Researcher: The target is a putative bacterial pterin-4-alpha-carbinolamine dehydratase: MDDLPSEGTPMDDLASKKCQPCQGGVPPLEGEALRRLHTQLGNGWRIVDGHHLEKEYVFPDFREALAFVNRVGELAEAEGHHPDVYLAWGRVRLQIWTHKIDGLTESDFILAAKADRCR

The starting nanobody, numbered sequentially along its chain, is: EVQLVESGGGLVQTGDSLRLSCAASGSISISHTVAWFRQAPGKQRELVARVYPTGYINYADFAKVRFTISRDTAKQTVYLQMSSLRPEDTAVYYCAVRRGTTVYWGQGTQVTVSS

Computed backbone of the complex, before any changes:
């Protein structure tokens, strides 16, 4: 019996969760909690300075990149949680963190996982 | 146009106290995340203390008891009060402020603790 999960089917799929509003009295995630969520997220996302998630997507042209940005924008509005977005010809870079605490929360990882599905 | 200027370093003896200051000018605000880092010769730069916009403070283990970070937003100045200094605290101390995804660094101030 081979029971190895695929990258697209973990039982704790981040993309199936909802972003929750930030509770302003808590510190940003760090240490083991941060590492665990990063591993669960996978898919080429980087943690920069322990502060934000970052990923660059590549597209054939500007139109495709812009369409992706618009889908991510609709997602961000629906979740009430928003990335910083850099758009250029054929490239989109997303940077995600929780501004209220200036660091990472679980909602940042949830948004990142959902943004991947907008591809 | 962003400048962070550290001051207050110098040569002191084991057991002394020292207060470092970091003056922020230009288009930067110390109401963002601010921090002190240090770097001893041959070592990696390491966090000493950080204060988040919410007021939450994170200290490195070696600093928890002996050092206190604070800020004065009216003066746009960040402080590091260091007590019970030891020779292993000898390092260049750097002030840092985060604005969005960018970290701005000062030039550093030398602290040397003699035995």
């Amino acid at each position: 019996m081979d029971d190895l999960p695929s990258e697209g089917t973990p039982m704790d799929d981040l993309a199936s969760k909802k972003c929750q509003p930030c509770q302003g009295g808590v510190p940003p995630l760090e240490g083991e909690a941060l590492r665990r969520l990063h591993t669960q997220l996978g898919n080429g996302w980087r943690i920069v300075d322990g502060h934000h998630l970052e990923k660059e997507y590549v597209f054939p042209d500007f139109r495709e990149a812009l369409a992706f940005v618009n889908r991510v924008g609709e997602l961000a509005e629906a979740e009430g949680h928003h990335p910083d977005v850099y758009l250029a010809w054929g490239r989109v870079r997303l940077q995600i963190w929780t501004h209220k605490i200036d660091g990472l929360t679980e909602s940042d990882f949830i948004l990142a996982a959902k943004a991947d599905r907008c591809r | 146009e962003v400048q962070l200027v550290e001051s207050g370093g110098g040569l002191v003896q084991t057991g002394d106290s020292l207060r470092l200051s970091c003056a922020a000018s230009g288009s930067i605000s110390i109401s963002h995340t601010v921090a002190w880092f240090r770097q001893a010769p041959g070592k990696q730069r390491e966090l000493v203390a950080r204060v988040y916009p919410t007021g939450y403070i994170n200290y490195a283990d070696f600093a928890k008891v002996r050092f206190t970070i604070s800020r004065d937003t009216a003066k746009q100045t960040v402080y590091l009060q260091m007590s019970s200094l030891r020779p292993e605290d000898t390092a260049v101390y750097y002030c840092a402020v985060r604005r969005g995804t960018t970290v701005y660094w000062g030039q550093g101030t030398q602290v040397t603790v003699s035995s």

Modeller: All structures and binding outcomes here are computational estimates, and none has been measured.

Researcher: What does His32Asn/Thr101Val do to the nanobody?

Modeller: Predicted affinity rises, and this design becomes the parent. Position 32 in CDR1 makes no consistent target contact with either side chain. In CDR3, Val101 rests against the target's His52, Gln95 and Trp97, as threonine did. Trading a hydroxyl for a methyl may suit that partly aromatic surface, though the replacements are not tested separately.

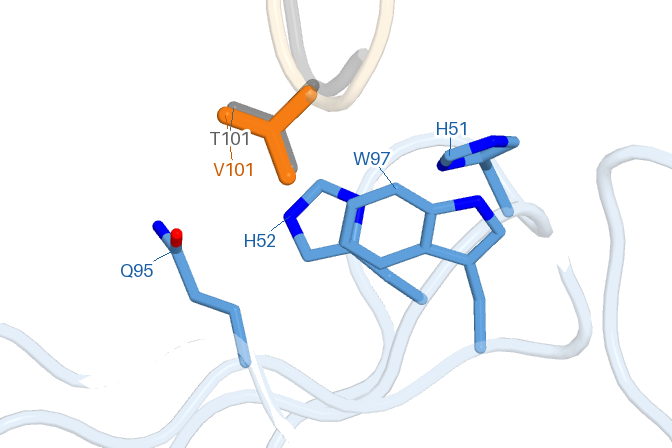
Thr101Val beside the target's His52, Gln95 and Trp97, with the old side chain gray, the new one orange and target residues blue. Dashes in these pictures mark polar contacts in a single prediction; some don't hold up in repeat predictions, and the text doesn't count them.

Researcher: How does Thr33Ser/Val103Leu compare?

Modeller: The modelled interaction gets weaker, so the parent stays. Ser33 in CDR1 keeps threonine's hydrogen bond to the target's Asp102. In CDR3, Leu103 loses valine's faint contact with the target's Asp49, and the binder's Arg98 loses its hydrogen bond to His51. Those losses may contribute.

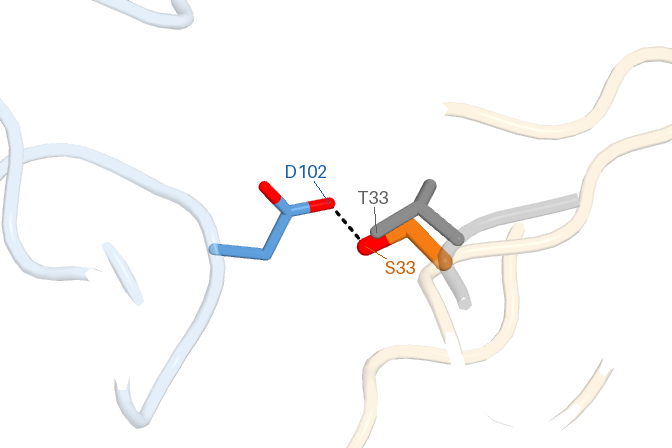
Thr33Ser with the target's Asp102.

Researcher: And Ser31Ala/Thr33Arg, both in CDR1?

Modeller: Predicted affinity is about the same, and neither replacement is kept. Position 31 has no lasting contact before or after. Arginine reaches farther than threonine, hydrogen bonding to the target backbone at Asp49, Gly50 and Asp102 and lying against His51. The binder's Arg50 and Tyr52 also gain polar contacts with the target's Glu30. The richer network does not explain the unchanged outcome.

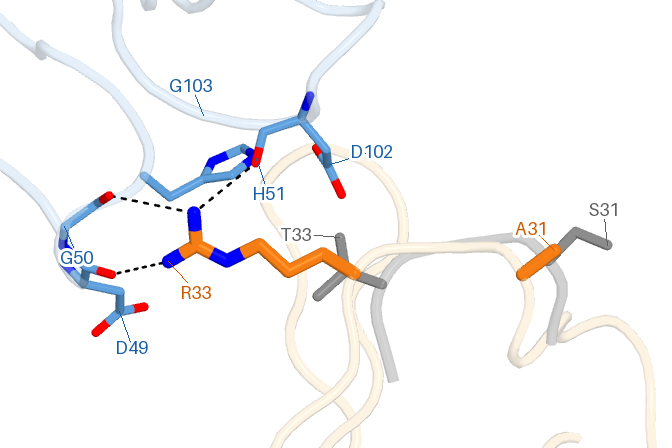
Thr33Arg and Ser31Ala, with the target's Asp49, Gly50, His51 and Asp102.

Researcher: What about Thr54Leu/Arg98Asn?

Modeller: It is predicted to destabilize the complex greatly, and is dropped. In the parent, Thr54 in CDR2 sits against the target's Ile101, while Arg98 in CDR3 forms a salt bridge with Asp49 and a hydrogen bond with His51. The design has no reliable placement, so its contacts are unknown. Short, neutral asparagine cannot supply that salt bridge, which is one plausible cause.

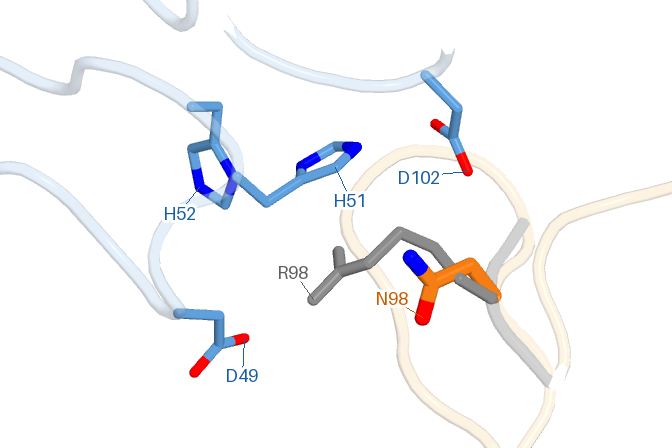
Arg98Asn laid onto the parent's pose, near the target's Asp49 and His51.

Researcher: What happens with Arg98Leu/Val101Leu in CDR3?

Modeller: Predicted affinity falls sharply, with no dependable binding arrangement, and the parent stands. Leucine at 98 offers no charge for the target's Asp49 and no hydrogen bond for His51. At 101 it is bulkier than the valine nestled against the target's His52, Gln95 and Trp97, so crowding could add to the loss.

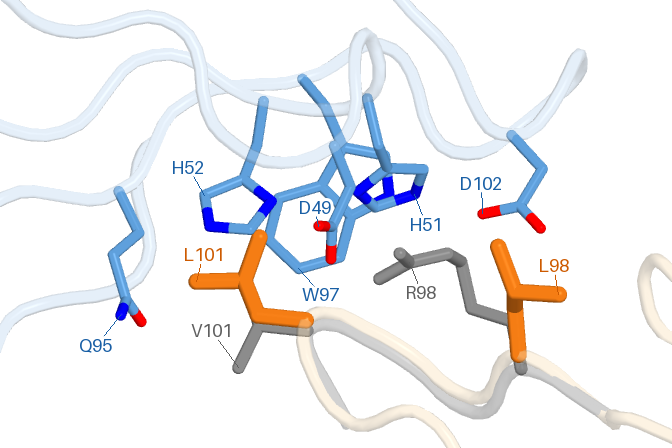
Arg98Leu and Val101Leu overlaid on the parent's pose, with the target's Asp49, His51, His52 and Trp97.

Researcher: How does Tyr52Lys/Pro53His fare in CDR2?

Modeller: It is expected to reduce affinity severely and is not kept. The parent's Tyr52 lies against the target's Pro28, and its Pro53 against Asp102. The design cannot be positioned with confidence. Aromatic rings pair well with proline, and proline itself restrains a loop, so both surface fit and loop shape may suffer.

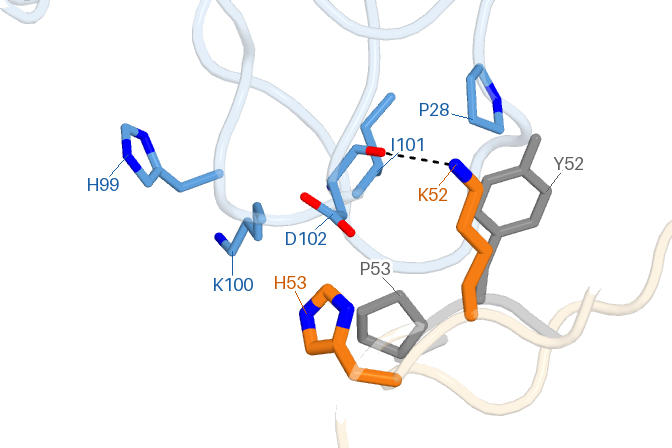
Pro53His and Tyr52Lys near the target's Pro28, Ile101 and Asp102.

Researcher: What comes of Thr54Asn/Tyr56Phe/Val101Thr?

Modeller: The modelled interaction weakens, leaving the parent in place. In CDR2, Asn54 gives up threonine's contact with the target's Ile101 and hydrogen bonds to the backbone of Gly24 and Val26. Phe56 still meets the target's Pro27, as tyrosine did. Thr101 keeps the target's His52 and Trp97 but loses Gln95. Poorer nonpolar contact may outweigh the new hydrogen bonds.

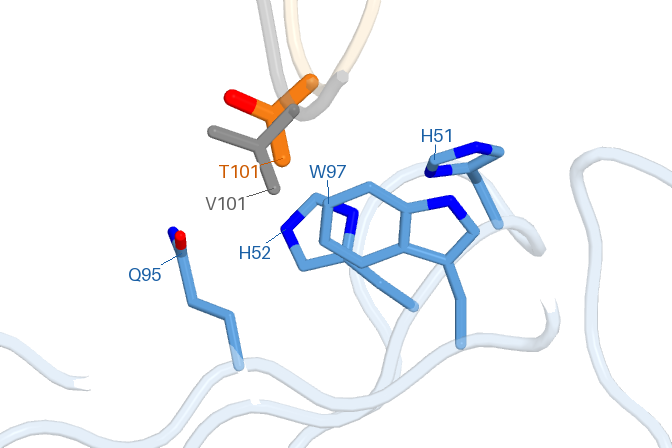
Val101Thr beside the target's His52, Gln95 and Trp97.

Researcher: And Arg98Glu/Val101Pro?

Modeller: This pair is predicted to diminish binding greatly, so it is set aside. No trustworthy arrangement emerges. Glutamate would put a negative charge where arginine paired with the target's Asp49, inviting repulsion. Proline removes a backbone NH and could bend CDR3 away from the target's His52 and Trp97.

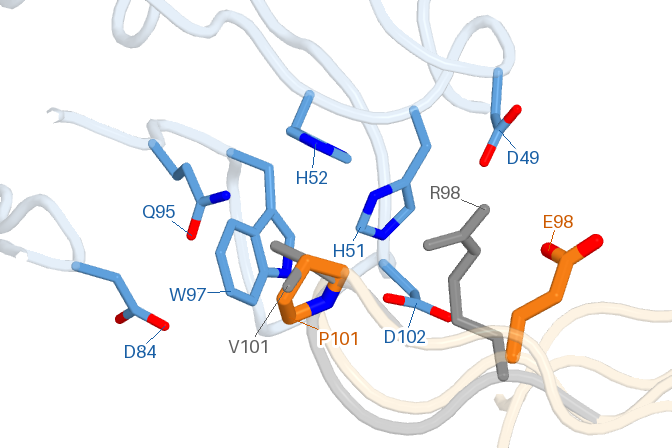
Arg98Glu and Val101Pro laid onto the parent's pose, with the target's Asp49, His51, His52 and Trp97.

Researcher: What does Thr54Ile/Arg98Asn give?

Modeller: A steep fall in predicted affinity, and the parent remains. Isoleucine could in principle suit the target's Ile101, which Thr54 touches, but the binder again has no credible placement. Every design so far lacking Arg98 fares very badly. That points to its bonds with the target's Asp49 and His51, although another replacement always accompanies its loss.

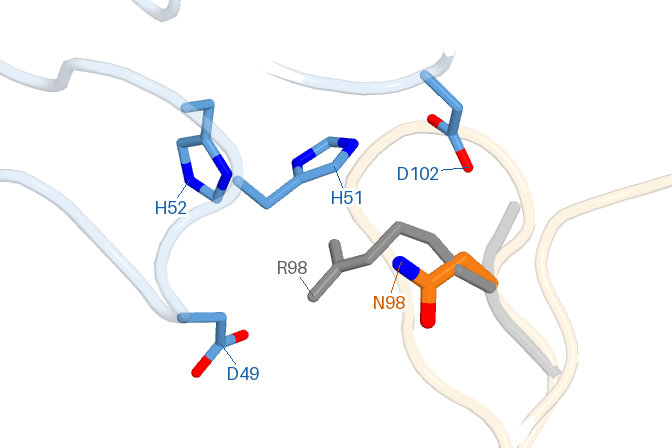
Arg98Asn superimposed on the parent's pose, beside the target's Asp49 and His51.

Researcher: What about Thr33Arg/Asn58Tyr/Val103Ile?

Modeller: It is predicted to boost binding greatly and becomes the new parent. Where Thr33 hydrogen bonded to the target's Asp102, Arg33 bonds to the backbone of Asp49, Gly50 and Asp102 and leans on His51. In CDR2, Asn58 only grazed the target's Glu30, whereas Tyr58 covers Glu30 and Gly31. Ile103, like valine, just brushes the target's Asp49.

The binder's Arg50 gains salt bridges to the target's Glu30 and Asp49, plus a hydrogen bond to Asp49's backbone. Meanwhile the binder's Arg98 loses its hydrogen bond to His51, and its Val101 loses contact with Gln95.

Researcher: Can the gain be assigned to Arg33?

Modeller: No. Paired with Ser31Ala, it left predicted affinity about level. The broad Tyr58 ring, whose face can settle over a glycine, and the extra charge pairing may matter, but only the combination is shown to help.

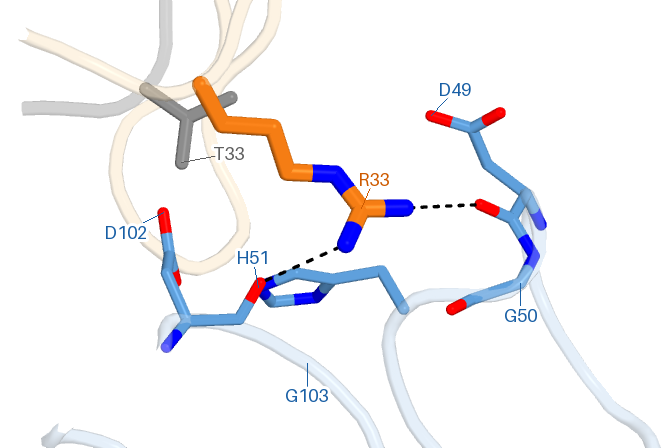
Thr33Arg with the target's Asp49, Gly50, His51 and Asp102.

Researcher: On that parent, what does Arg33Ile/Tyr56Arg/Arg98Phe do?

Modeller: The modelled interaction gets far weaker, and nothing is carried forward. With no reliable placement, only the old contacts offer clues. Isoleucine cannot make Arg33's side-chain hydrogen bonds, phenylalanine cannot form a salt bridge with the target's Asp49, and Arg56 removes the ring that lay against the target's Pro27 and Pro28.

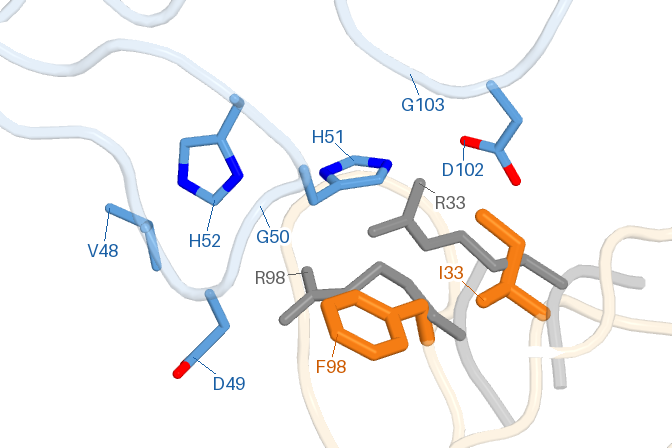
Arg33Ile and Arg98Phe near the target's Asp49, Gly50, His51 and Asp102.

Researcher: And Arg50Met/Tyr56Ile/Tyr58Phe, all in CDR2?

Modeller: Predicted affinity drops heavily, so the parent is unchanged. The binder's position becomes uncertain. Methionine lacks the charge with which Arg50 links the target's Glu30 and Asp49, a likely cost. Ile56 offers no flat face for the target's Pro27 and Pro28, while Phe58 removes only the hydroxyl from the ring beside Glu30 and Gly31.

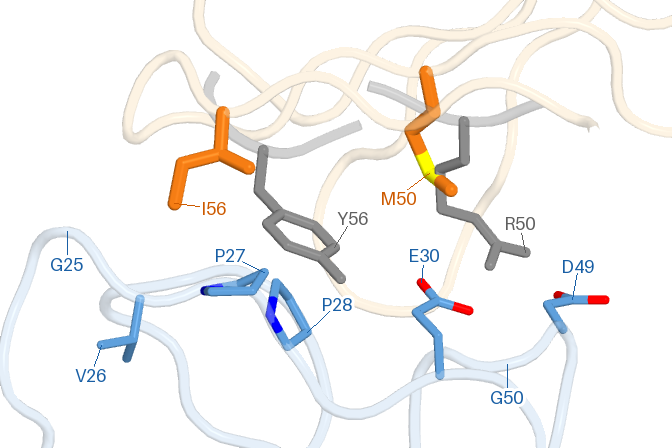
Tyr56Ile and Arg50Met with the target's Pro27, Pro28, Glu30 and Asp49.

Researcher: How does Arg33Tyr/Tyr52Phe turn out?

Modeller: It is expected to reduce affinity drastically and is discarded. The model finds no convincing arrangement. Rigid tyrosine probably cannot reproduce Arg33's bonds to the target backbone around Asp49 and Asp102. Phe52 retains a ring for the target's Pro28, but lacks the hydroxyl that hydrogen bonded to Glu30.

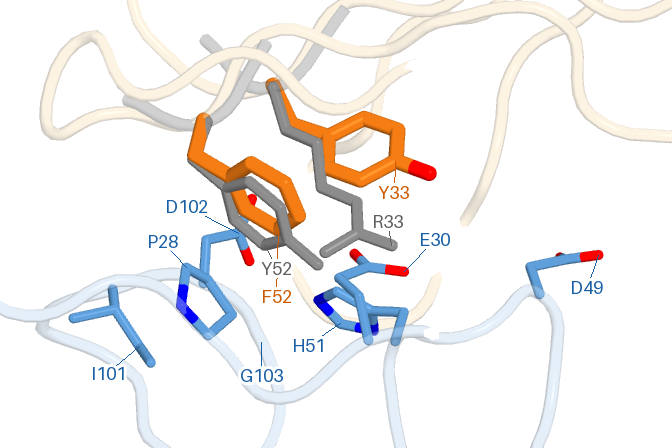
Tyr52Phe and Arg33Tyr beside the target's Pro28, Glu30, Asp49 and Asp102.

Researcher: What happens with Arg33Asp/Tyr58Phe/Arg98Ile?

Modeller: The complex is predicted to be strongly destabilized, and the parent is retained. The binder sits differently: Asp33 has no stable contact, Phe58 leaves the target's Glu30 and Gly31 for Arg119, and Ile98 leaves Asp49 and His51 for Arg71. Removing both arginines and adding an acid plausibly makes the original acidic site unwelcoming.

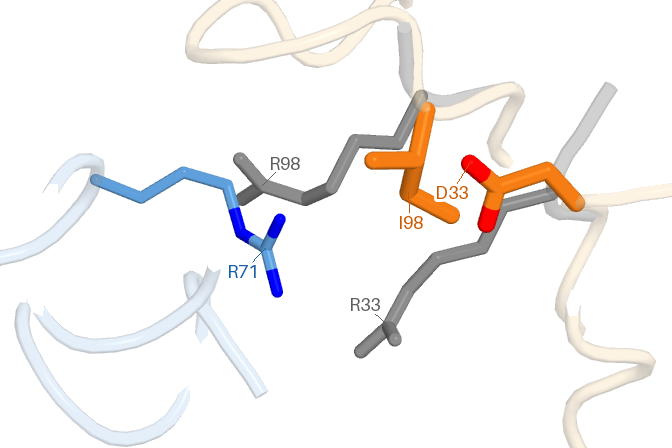
Arg98Ile and Arg33Asp, with the parent laid onto the new pose and the target's Arg71 drawn.

Researcher: What about Arg98Phe/Gly100Pro/Val101Ile in CDR3?

Modeller: Predicted affinity falls a long way, so these replacements go no further. Phe98 only skims the target's Asp49 and Asp102, with no salt bridge. The binder's Gly100 backbone hydrogen bonded to the target's His51 and Asp102, but proline, lacking an NH, keeps only His51. Ile101 adds His51 to valine's contacts with the target's His52 and Trp97.

The binder's Arg33 also loses its bond to Asp102's backbone, and its Arg50 the salt bridge to Asp49. The extra nonpolar contact apparently cannot offset this frayed polar network.

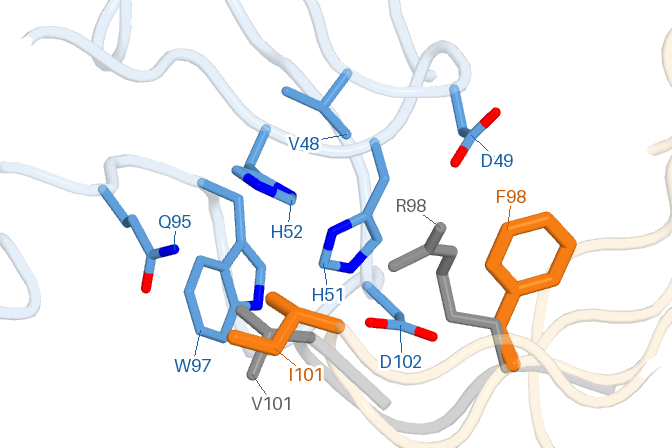
Val101Ile and Arg98Phe with the target's Asp49, His51, His52 and Trp97.

Researcher: And Arg33Glu/Arg98Phe/Val101Pro?

Modeller: The modelled interaction is much weaker, without a dependable placement, and the parent holds. Glu33 would face the target's backbone carbonyls and the acidic Asp49 and Asp102, all better suited to arginine. Phe98 forfeits the salt bridge, and Pro101 may distort the loop where valine met the target's His52 and Trp97.

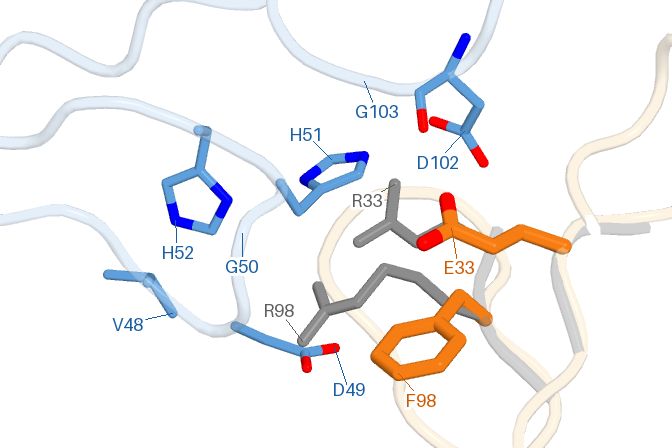
Arg33Glu and Arg98Phe overlaid on the parent's pose, near the target's Asp49, His51 and Asp102.

Researcher: How does Tyr52Asn/Tyr56Lys/Arg99Gln do?

Modeller: It is predicted to diminish binding severely and is not adopted. Its contacts cannot be read reliably. The parent's Arg99 in CDR3 hardly reaches the target's Asp102, so suspicion falls more on losing the tyrosines. Their rings cover the target's Pro27 and Pro28, which neither small asparagine nor flexible lysine is likely to match.

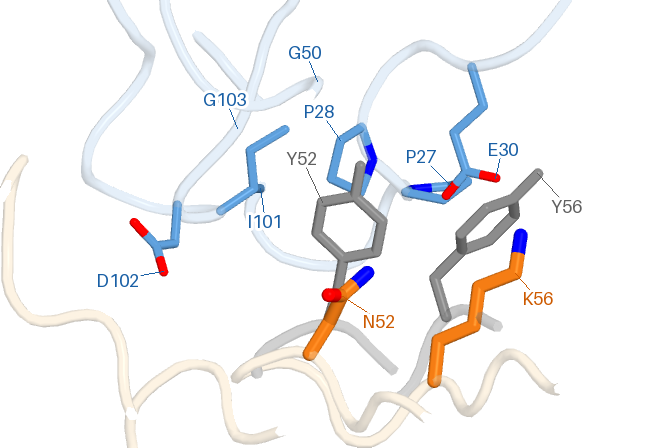
Tyr52Asn and Tyr56Lys beside the target's Pro27, Pro28 and Glu30.

Researcher: What does Arg33Ala/Tyr58Gln change?

Modeller: Predicted affinity plunges, and the parent stays. No arrangement is well supported. Alanine cannot reach across to the target backbone as Arg33 did, and glutamine lacks the ring that covered the target's Glu30 and Gly31. Earlier designs with Thr33 and Asn58 still had a defined interface, so missing arginine and tyrosine may not be the whole explanation.

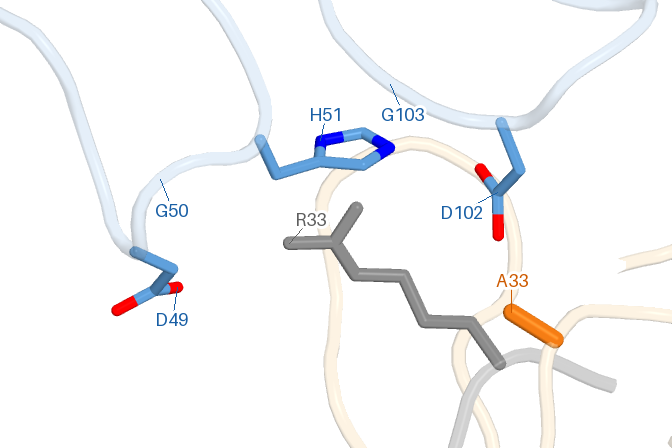
Arg33Ala with the target's Asp49, Gly50, His51 and Asp102.

Researcher: And Pro53Ile/Tyr58Thr?

Modeller: This design is predicted to destabilize the complex greatly and is left behind too. Its placement is unresolved. Replacing Pro53, which rests against the target's Asp102, may loosen CDR2, while short threonine would cover less of the target's Glu30 and Gly31 than tyrosine.

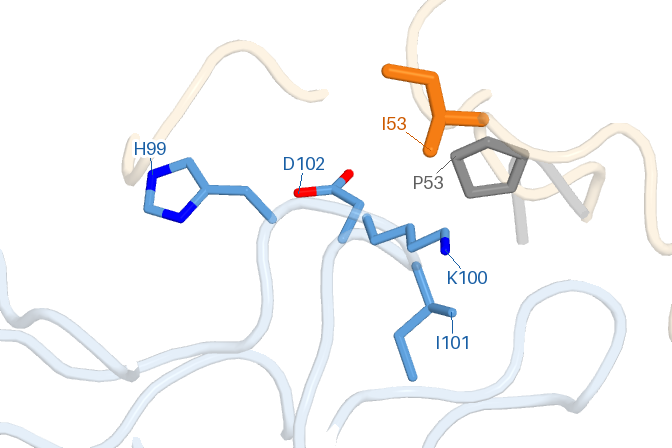
Pro53Ile near the target's Lys100, Ile101 and Asp102.

Researcher: Which design is best overall?

Modeller: The one carrying His32Asn/Thr33Arg/Asn58Tyr/Thr101Val/Val103Ile. Its predicted affinity is far above the starting nanobody's, and its interface is modelled with confidence.

Its sequence is: EVQLVESGGGLVQTGDSLRLSCAASGSISISNRVAWFRQAPGKQRELVARVYPTGYIYYADFAKVRFTISRDTAKQTVYLQMSSLRPEDTAVYYCAVRRGVTIYWGQGTQVTVSS

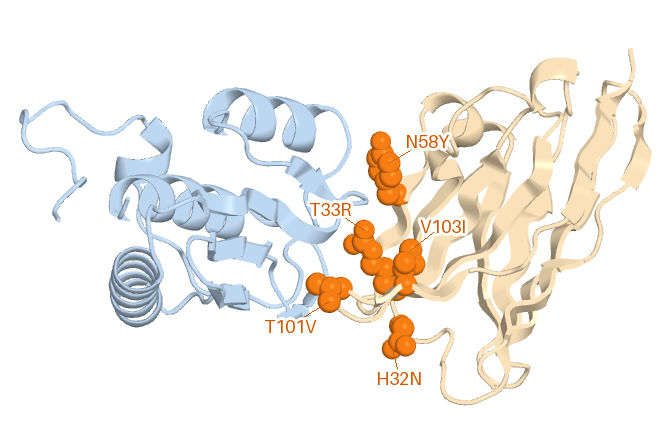
The whole final complex, with the target pale blue, the binder pale orange and side chains that differ from the start as orange spheres.

Researcher: What does this target want from a binder?

Modeller: The predictions favor positive, hydrogen-bonding side chains at its acidic patch: the binder's Arg98 paired with the target's Asp49, Arg50 linking Glu30 and Asp49, and Arg33 reaching the backbone of Asp49, Gly50 and Asp102. They also favor aromatic rings from the binder's Tyr52, Tyr56 and Tyr58 along the target's loop from Pro27 to Gly31, with Tyr52's hydroxyl bonded to Glu30.

Compact residues complete the fit: the binder's Pro53 and Thr54 against the target's Asp102 and Ile101, its Gly100 backbone bonded to His51 and Asp102, and its Val101 against the target's His52 and Trp97.

The predictions argue against losing Arg98, putting acids at binder positions 33 or 98, stripping CDR2 of its rings or proline, and adding proline at 100 or 101. Because every design combines replacements, these patterns are firmer than the case for any single residue.